Scientist: The target is a bacterial 6-O-methylguanine DNA methyltransferase, DNA binding domain protein: MKNKKDNIFEEIYKIVKKIPCGKVATYGQIAIMIGNPRLSRVVGYAMSSCPYKDVPCHRVVNRFGELAKTFGENGSEEQKIRLENEEVYVEESGCVDLKEYIWNGK

The starting antibody Fv is: VH: EVQLVQSGAEVKKPGESLKISCKGSGYTFAHNYIGWVRQMPGKGLEWMGIIDPDDGDIRYSPSFQGQVTISADKSITTAYLQWSSLKASDTAMYYCARLDQFEFDMYWGQGTLVTVSS VL: DIVMTQTPLSSPVTLGQPASISCRSSQSLVENYGFIFLSWLQQRPGQPPRLLIYDLSNRFSGVPDRFSGSGAGTDFTLKISRVEAEDVGVYYCMQDTHDPYTFGGGTKVEIK

This is the structural model for those sequences.
Amino acid sequence: MKNKKDNIFEEIYKIVKKIPCGKVATYGQIAIMIGNPRLSRVVGYAMSSCPYKDVPCHRVVNRFGELAKTFGENGSEEQKIRLENEEVYVEESGCVDLKEYIWNGK
Amino acid sequence: EVQLVQSGAEVKKPGESLKISCKGSGYTFAHNYIGWVRQMPGKGLEWMGIIDPDDGDIRYSPSFQGQVTISADKSITTAYLQWSSLKASDTAMYYCARLDQFEFDMYWGQGTLVTVSS
Amino acid sequence: DIVMTQTPLSSPVTLGQPASISCRSSQSLVENYGFIFLSWLQQRPGQPPRLLIYDLSNRFSGVPDRFSGSGAGTDFTLKISRVEAEDVGVYYCMQDTHDPYTFGGGTKVEIK
């Protein structure tokens, strides 16, 4: 039987695949969608551990719009490049404007 | 390079007020929690409460509810712990700690020794 | 409040030998998906605490690999594989699964 941790990561990746190009979601938003808002830290683990190239983990940011320090091999700079290639502007502060870019969950 | 610098040691008498500070640097202050921890002489660590500097939400541990006031001023990246009327039993070391919300980490200030005696 | 009970209170250890510290919670720290939010802190003499292990078994940045955490349910262990002189201090477990966060009473590690 698969480890419960592995099962929840696959549920998380299924949701993350739905985030449209040009949009972002927060760790908390995804935690709510999997049914437990306390799981934001677990969502972070799933993003840093993601083995799939077709899951857009770069589209997940924190509740302030900040990029992850531990994204890929190059941290927040790698995430920034991927977001900017999707026309998501990363402000000088290292944040994405959630008012403009937040995914509505549908 | 994350640093939490606390205000200096205090020697006070019972009944006096006191406000001690914890200044954060090297990170975005408003985007991280600040907790206060008491360590009585020769004793272990006790969570007093946690503040979210972004919206000012405070969660006191039950034994400290109503005993102290936690606050933060994000414009000067500083958190505070204050007493309106000190007791001799408030003699302790007080630490602030910074907690990340999603990439878990924890950084501590150097401590502020508060001595309350007649 | 969740009570965290540590044993032993004091652990004298010969330099270079292993040390093992136990922490027991008054109720399960396992959340619905099997994650455990249990941390270990070290407080060297005259210093503030510092984080060693978070979320059961993850070493914090800069922590030597001689430190490891494990456990299940209500029973948790911090191991130091080879105690060094710099490891002298008091070790605390801490849970942040339930409000309020609570610490264990501490275990003093010292060289005999």
């Amino acid at each position: 039987m698969k480890n419960k941790k592995d099962n929840i990561f696959e549920e998380i990746y299924k949701i993350v695949k739905k985030i449209p190009c040009g949009k972002v979601a927060t760790y908390g938003q995804i935690a709510i969608m999997i049914g437990n808002p306390r799981l934001s830290r677990v969502v972070g683990y799933a993003m840093s551990s993601c083995p799939y190239k077709d899951v857009p983990c770069h589209r997940v940011v924190n509740r302030f719009g900040e990029l992850a320090k531990t994204f890929g091999e190059n941290g927040s700079e790698e995430q920034k490049i991927r977001l900017e290639n999707e026309e998501v502007y990363v402000e000088e502060s290292g944040c994405v404007d959630l008012k403009e870019y937040i995914w509505n969950g549908k | 390079e994350v640093q939490l610098v606390q205000s200096g040691a205090e020697v006070k008498k019972p009944g006096e007020s006191l406000k001690i500070s914890c200044k954060g640097s090297g990170y975005t202050f408003a985007h991280n929690y600040i907790g206060w921890v008491r360590q009585m002489p020769g004793k272990g660590l006790e969570w007093m409460g946690i503040i979210d500097p972004d919206d000012g939400d405070i969660r006191y541990s039950p034994s400290f509810q109503g005993q102290v006031t936690i606050s933060a001023d994000k414009s000067i990246t500083t958190a505070y712990l204050q007493w309106s009327s000190l007791k001799a039993s408030d003699t302790a070391m007080y630490y602030c700690a910074r907690l990340d919300q999603f990439e878990f980490d924890m950084y501590w200030g150097q401590g502020t020794l508060v001595t309350v005696s007649s | 409040d969740i009570v965290m009970t540590q044993t032993p209170l004091s652990s004298p250890v010969t330099l270079g030998q292993p040390a093992s510290i136990s922490c027991r919670s008054s109720q399960s720290l396992v959340e619905n998906y099997g994650f455990i939010f249990l941390s270990w802190l070290q407080q060297r003499p005259g210093q503030p605490p510092r984080l060693l292990i978070y979320d059961l078994s993850n070493r914090f940045s800069g922590v030597p690999d001689r430190f490891s955490g494990s456990g299940a349910g209500t029973d948790f262990t911090l191991k130091i594989s080879r105690v060094e002189a710099e490891d002298v201090g008091v070790y605390y477990c801490m849970q942040d699964t339930h409000d309020p966060y609570t610490f264990g009473g501490g275990t003093k590690v010292e060289i005999k």

Colleague: All structures and outcomes here are computed predictions of the interface, with no laboratory measurement behind them.

Scientist: Numbering each chain sequentially, with H: for heavy, L: for light and no prefix for the target, what does L:Asp55 to Glu do?

Colleague: It is expected to hurt. The aspartate forms a salt bridge with Arg41 and both hydrogen-bonds to and rests against Tyr45. The mutant cannot be placed reliably on the target. Glutamate keeps the charge, so its extra length may be the difficulty.

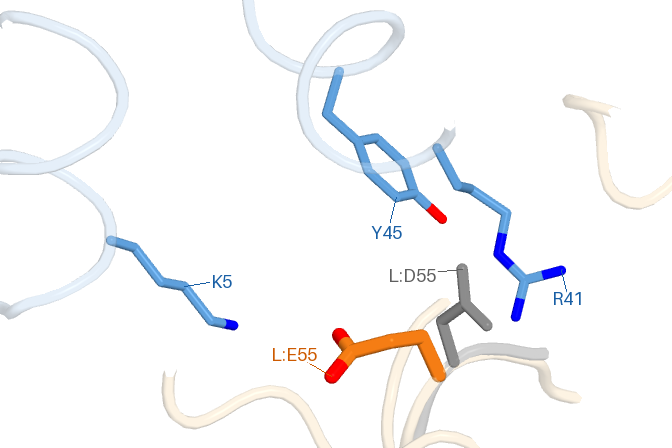
L:Asp55 to Glu, overlaid on the earlier design's pose near Lys5, Arg41 and Tyr45, with the old side chain gray, the new one orange and target residues blue. Dashes in these pictures mark polar contacts in a single prediction; the text follows the consensus of the predictions, so the two can differ.

Scientist: What about L:Phe35 to Gln, in CDR-L1?

Colleague: Predicted affinity is lower. The ring lies against Lys5, Ile8, Phe9 and Val42, a largely hydrophobic patch. Polar glutamine probably suits that surface less well, though the mutant's placement is uncertain.

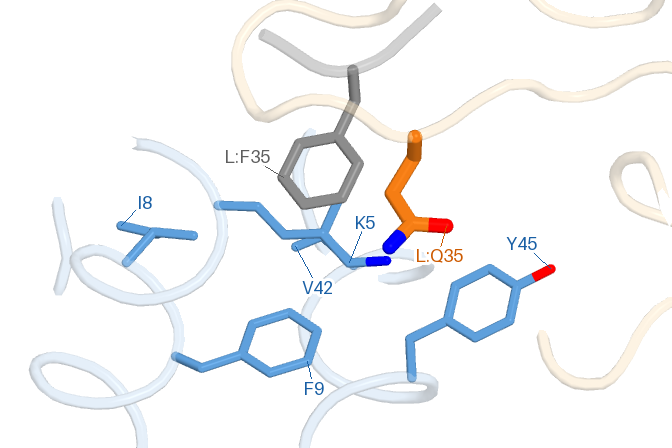
L:Phe35 to Gln, with Lys5, Ile8, Phe9, Val42 and Tyr45.

Scientist: And H:Glu103 to Lys, in CDR-H3?

Colleague: That is expected to hurt. Glutamate hydrogen-bonds to the backbone of Lys69 and Thr70 and to the Thr70 side chain. No dependable arrangement emerges for the mutant, but lysine cannot accept those bonds and might be repelled by Lys69.

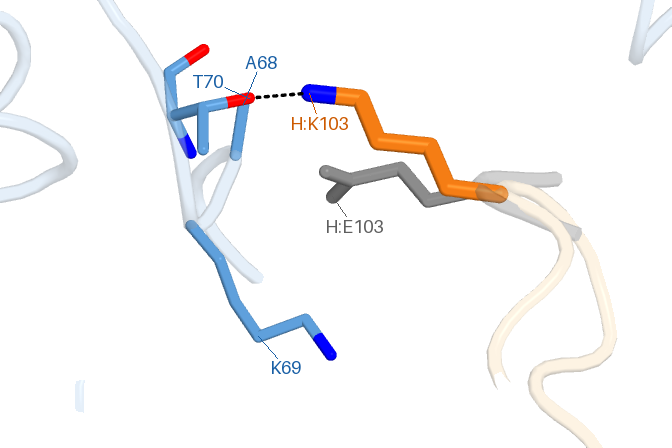
H:Glu103 to Lys, with Ala68, Lys69 and Thr70.

Scientist: How does L:Asn58 to Met fare, in CDR-L2?

Colleague: It lowers predicted affinity, so the start remains the best design so far. Asparagine hydrogen-bonds to Tyr45, a role methionine fills poorly. That is a plausible cause, although the mutant's own contacts are unclear.

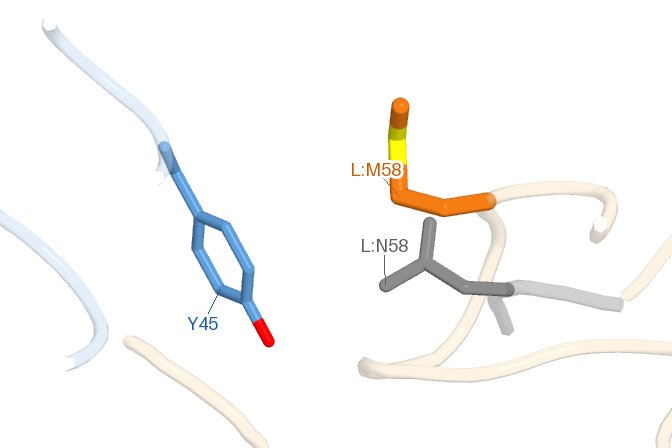
L:Asn58 to Met, beside Tyr45.

Scientist: What happens with H:Phe102 to Gln?

Colleague: Predicted affinity is higher, and this becomes the best design so far. In CDR-H3, phenylalanine sits against Tyr27 and Asn62. Glutamine keeps the Tyr27 contact, gives up Asn62 and hydrogen-bonds to the Ser40 backbone. The site seems to reward a side chain that can both pack and bond.

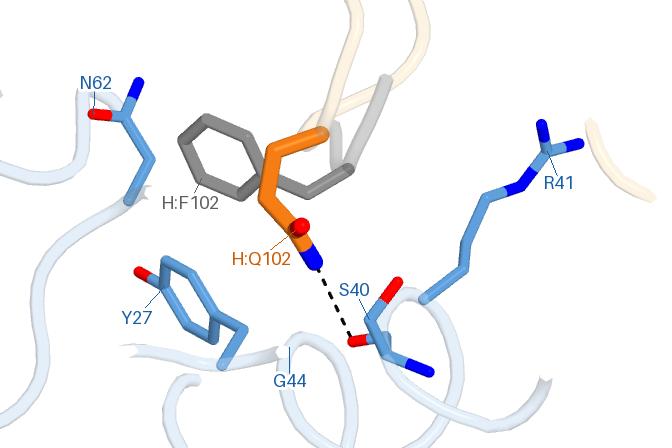
H:Phe102 to Gln, with Tyr27, Ser40 and Asn62.

Scientist: And its neighbour, H:Gln101 to Asp?

Colleague: Predicted affinity is about the same, so glutamine stays. It has no consistent target contact, and aspartate only grazes Arg41. H:Glu103 stops packing against Lys69, with no evident net cost.

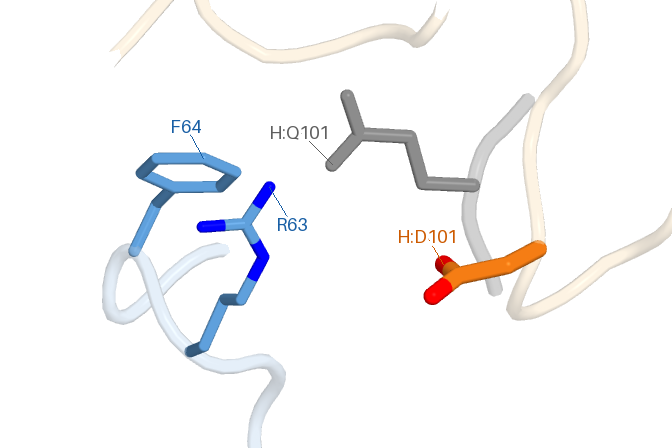
H:Gln101 to Asp, with Arg63 and Phe64.

Scientist: What does H:Thr28 to His do, in CDR-H1?

Colleague: It is expected to make little difference and is not kept. Both residues merely brush Glu66, suggesting a position at the edge of the interface.

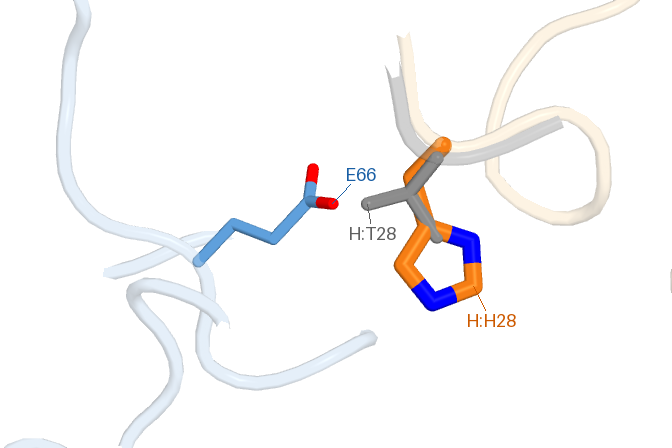
H:Thr28 to His, near Glu66.

Scientist: How about L:Tyr33 to Phe?

Colleague: Predicted affinity is essentially unchanged, and tyrosine stays. Either ring at this CDR-L1 position rests against Ile8 and Leu39, so the hydroxyl appears to add little.

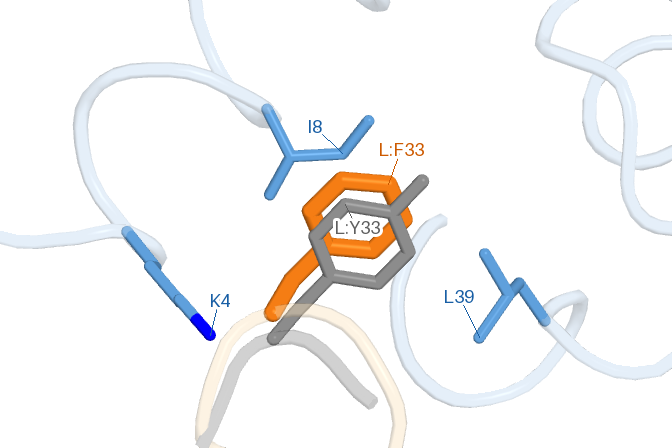
L:Tyr33 to Phe, with Lys4, Ile8 and Leu39.

Scientist: In the same loop, what about L:Phe37 to Trp?

Colleague: This is expected to help greatly, and it joins H:Gln102 in the best design so far. Phenylalanine contacts only Arg41, whereas tryptophan also reaches Val42 and Tyr45. The larger ring probably covers this face of the target helix more fully. Elsewhere, the H:Glu103 backbone gains a hydrogen bond to Lys69.

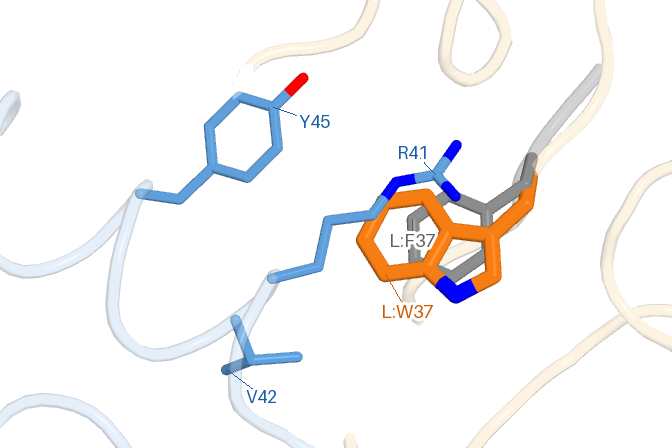
L:Phe37 to Trp, with Arg41, Val42 and Tyr45.

Scientist: What comes of H:Asp54 to Ile, in CDR-H2?

Colleague: Predicted affinity is much lower. Both side chains lie against Phe64, while the hydrogen bond from the H:Glu103 backbone to Lys69 disappears. The local contacts don't explain so large a drop. Losing negative charge near Arg63 may matter, although H:Asp54's salt bridge to it in the starting design is already absent before this change.

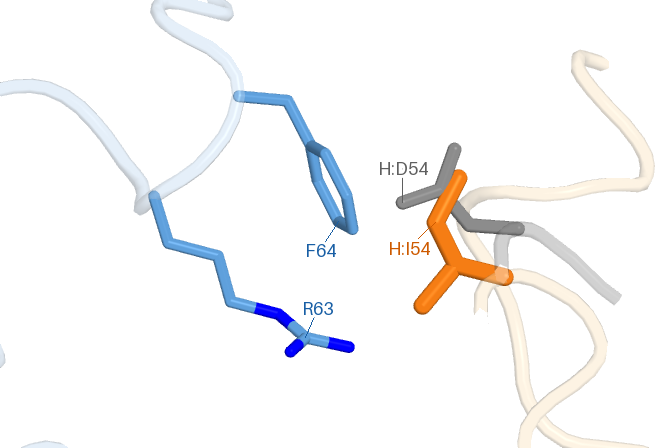
H:Asp54 to Ile, with Arg63 and Phe64.

Scientist: And H:Phe104 to Trp, in CDR-H3?

Colleague: It is expected to hurt badly. Phenylalanine only skims Arg41 in the best design so far. Tryptophan packs against it, and H:Gln101 gains a hydrogen bond to Arg63. However, H:Glu103 loses its bonds to the Thr70 backbone and side chain, plus its own backbone's bond to Lys69. The added bulk may shift the loop, sacrificing contacts worth more than those gained.

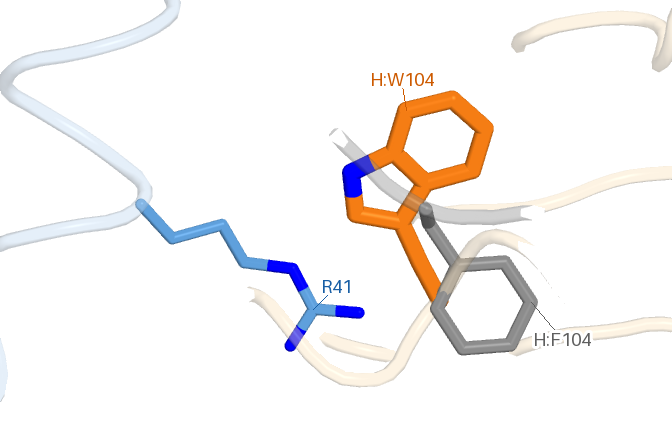
H:Phe104 to Trp, beside Arg41.

Scientist: What about L:Val30 to Asp, in CDR-L1?

Colleague: Predicted affinity rises, and the change is carried into the best design so far. Neither residue touches the target consistently, though H:Gln102 now nestles against Ser40. The contacts offer no direct explanation. Longer-range attraction to this lysine- and arginine-rich surface is one possibility.

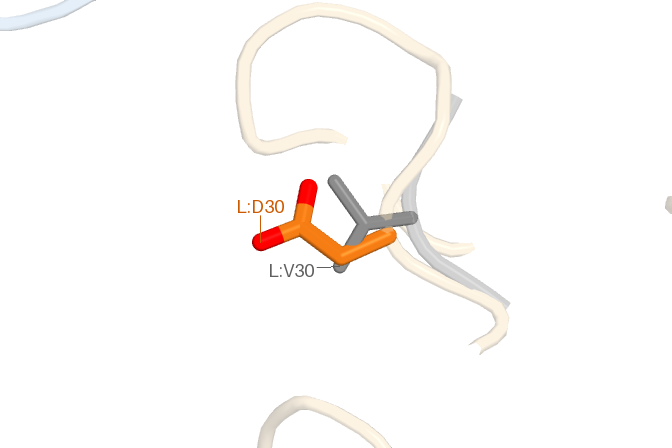
L:Val30 to Asp, with no target residue close enough to draw.

Scientist: How does H:Gln102 to Met compare?

Colleague: The mutant has lower predicted affinity. Methionine fits against Tyr27, Ser40 and Arg41, but lacks the hydrogen bonds glutamine now makes to the Ser40 backbone and side chain. L:Tyr33 gains a backbone-to-backbone bond with Lys5, while the H:Glu103 backbone loses its bond to Lys69. As with phenylalanine here, packing alone seems to be worth less.

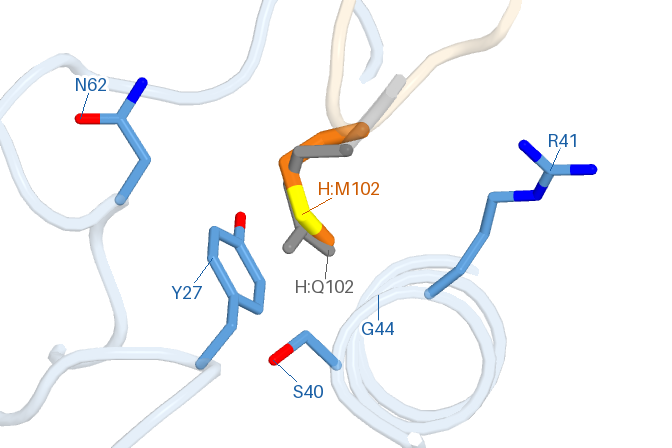
H:Gln102 to Met, with Tyr27, Ser40 and Arg41.

Scientist: What does H:Glu103 to Tyr do?

Colleague: It is expected to hurt. Glutamate lies against Ala68 and Lys69 and bonds to Lys69 and Thr70. Tyrosine instead contacts Gly44 and hydrogen-bonds to its backbone. H:Phe104 gains packing against Arg41, but H:Gln102 loses its packing against Ser40 and its bond to that side chain. The new contacts apparently fail to compensate.

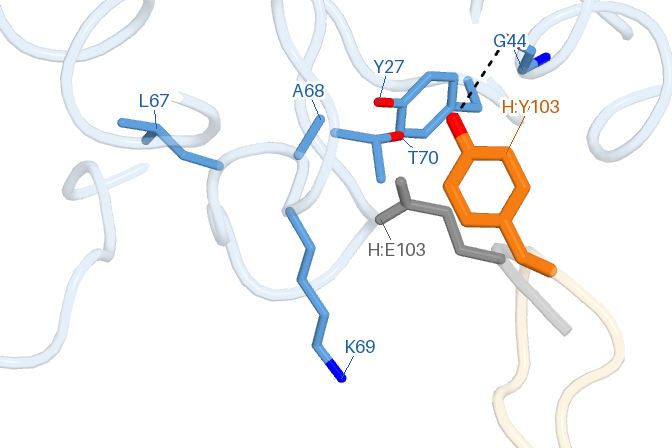
H:Glu103 to Tyr, with Gly44, Ala68, Lys69 and Thr70.

Scientist: And H:Glu103 to Ile?

Colleague: Predicted affinity falls sharply. Isoleucine hardly reaches Thr70, and its side chain cannot replace glutamate's hydrogen bonds. H:Gln102 loses the same Ser40 contacts as in the tyrosine mutant, and H:Asp105 loses a salt bridge with Lys69. Glutamate may therefore also hold its neighbours in position.

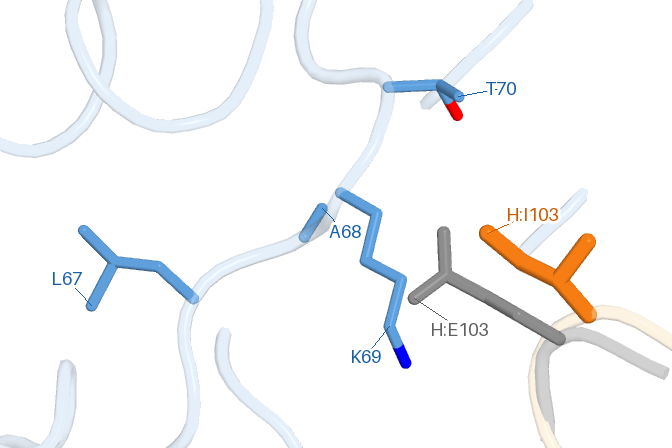
H:Glu103 to Ile, with Leu67, Ala68, Lys69 and Thr70.

Scientist: What happens with H:Asp52 to Tyr, in CDR-H2?

Colleague: That is expected to hurt a great deal. Aspartate makes a salt bridge with Arg63. Tyrosine removes the charge and may crowd the site, though the mutant's position is too uncertain to show this.

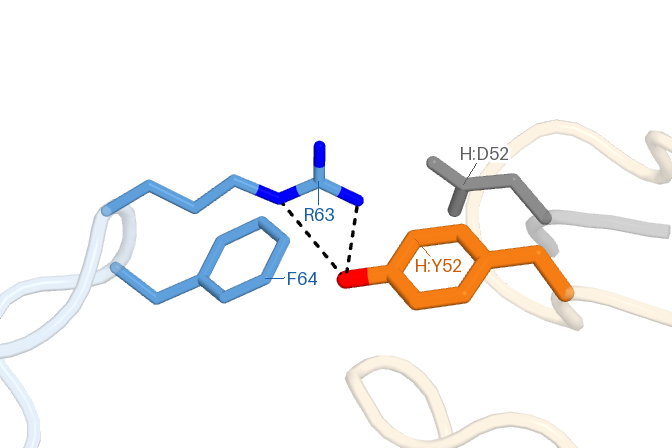
H:Asp52 to Tyr, with Arg63 and Phe64.

Scientist: Which design ranks best overall?

Colleague: The one combining H:Phe102 to Gln, L:Phe37 to Trp and L:Val30 to Asp. Its predicted affinity is far higher than the start's, and its interface is modelled with confidence. Its sequence is: VH: EVQLVQSGAEVKKPGESLKISCKGSGYTFAHNYIGWVRQMPGKGLEWMGIIDPDDGDIRYSPSFQGQVTISADKSITTAYLQWSSLKASDTAMYYCARLDQQEFDMYWGQGTLVTVSS VL: DIVMTQTPLSSPVTLGQPASISCRSSQSLDENYGFIWLSWLQQRPGQPPRLLIYDLSNRFSGVPDRFSGSGAGTDFTLKISRVEAEDVGVYYCMQDTHDPYTFGGGTKVEIK

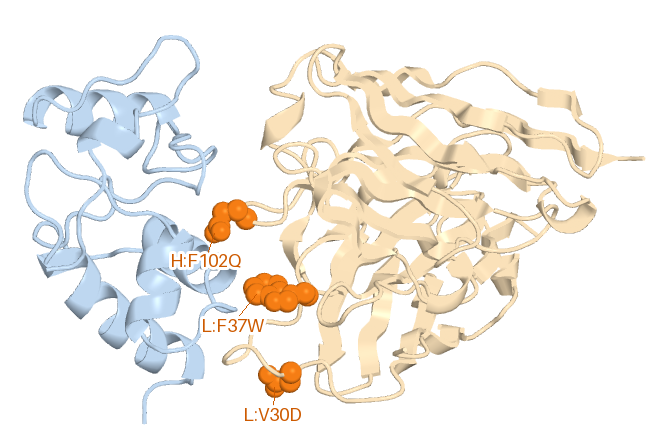
The whole final complex, with the target pale blue, the binder pale orange and side chains that differ from the start as orange spheres.

Scientist: So what does this target want from a binder?

Colleague: On the light chain, the predictions favor aromatic rings against the target's helices: tryptophan at L:37 across Arg41, Val42 and Tyr45, phenylalanine at L:35, and either tyrosine or phenylalanine at L:33. Short polar side chains complete that surface, with L:Asp55 and L:Asp96 pairing with Arg41, and L:Asn58 bonding to Tyr45. Aspartate is also favored at L:30, without a steady contact.

On the heavy chain, they favor hydrogen bonding and negative charge: H:Gln102 for Ser40, H:Glu103 for the Lys69 and Thr70 loop, H:Asp52 for Arg63, and H:Asp54 beside Phe64. H:Asp100 and H:Asp105 add salt bridges to Lys69, though no mutant tests them or L:Asp96.

The predictions argue against lengthening L:Asp55, putting glutamine at L:35, reversing the charge at H:103, or trading these polar partners for hydrophobic or aromatic side chains. A larger ring is favored where it extends packing and preserves the hydrogen bonds, as at L:37, and disfavored where those bonds are lost, as at H:104.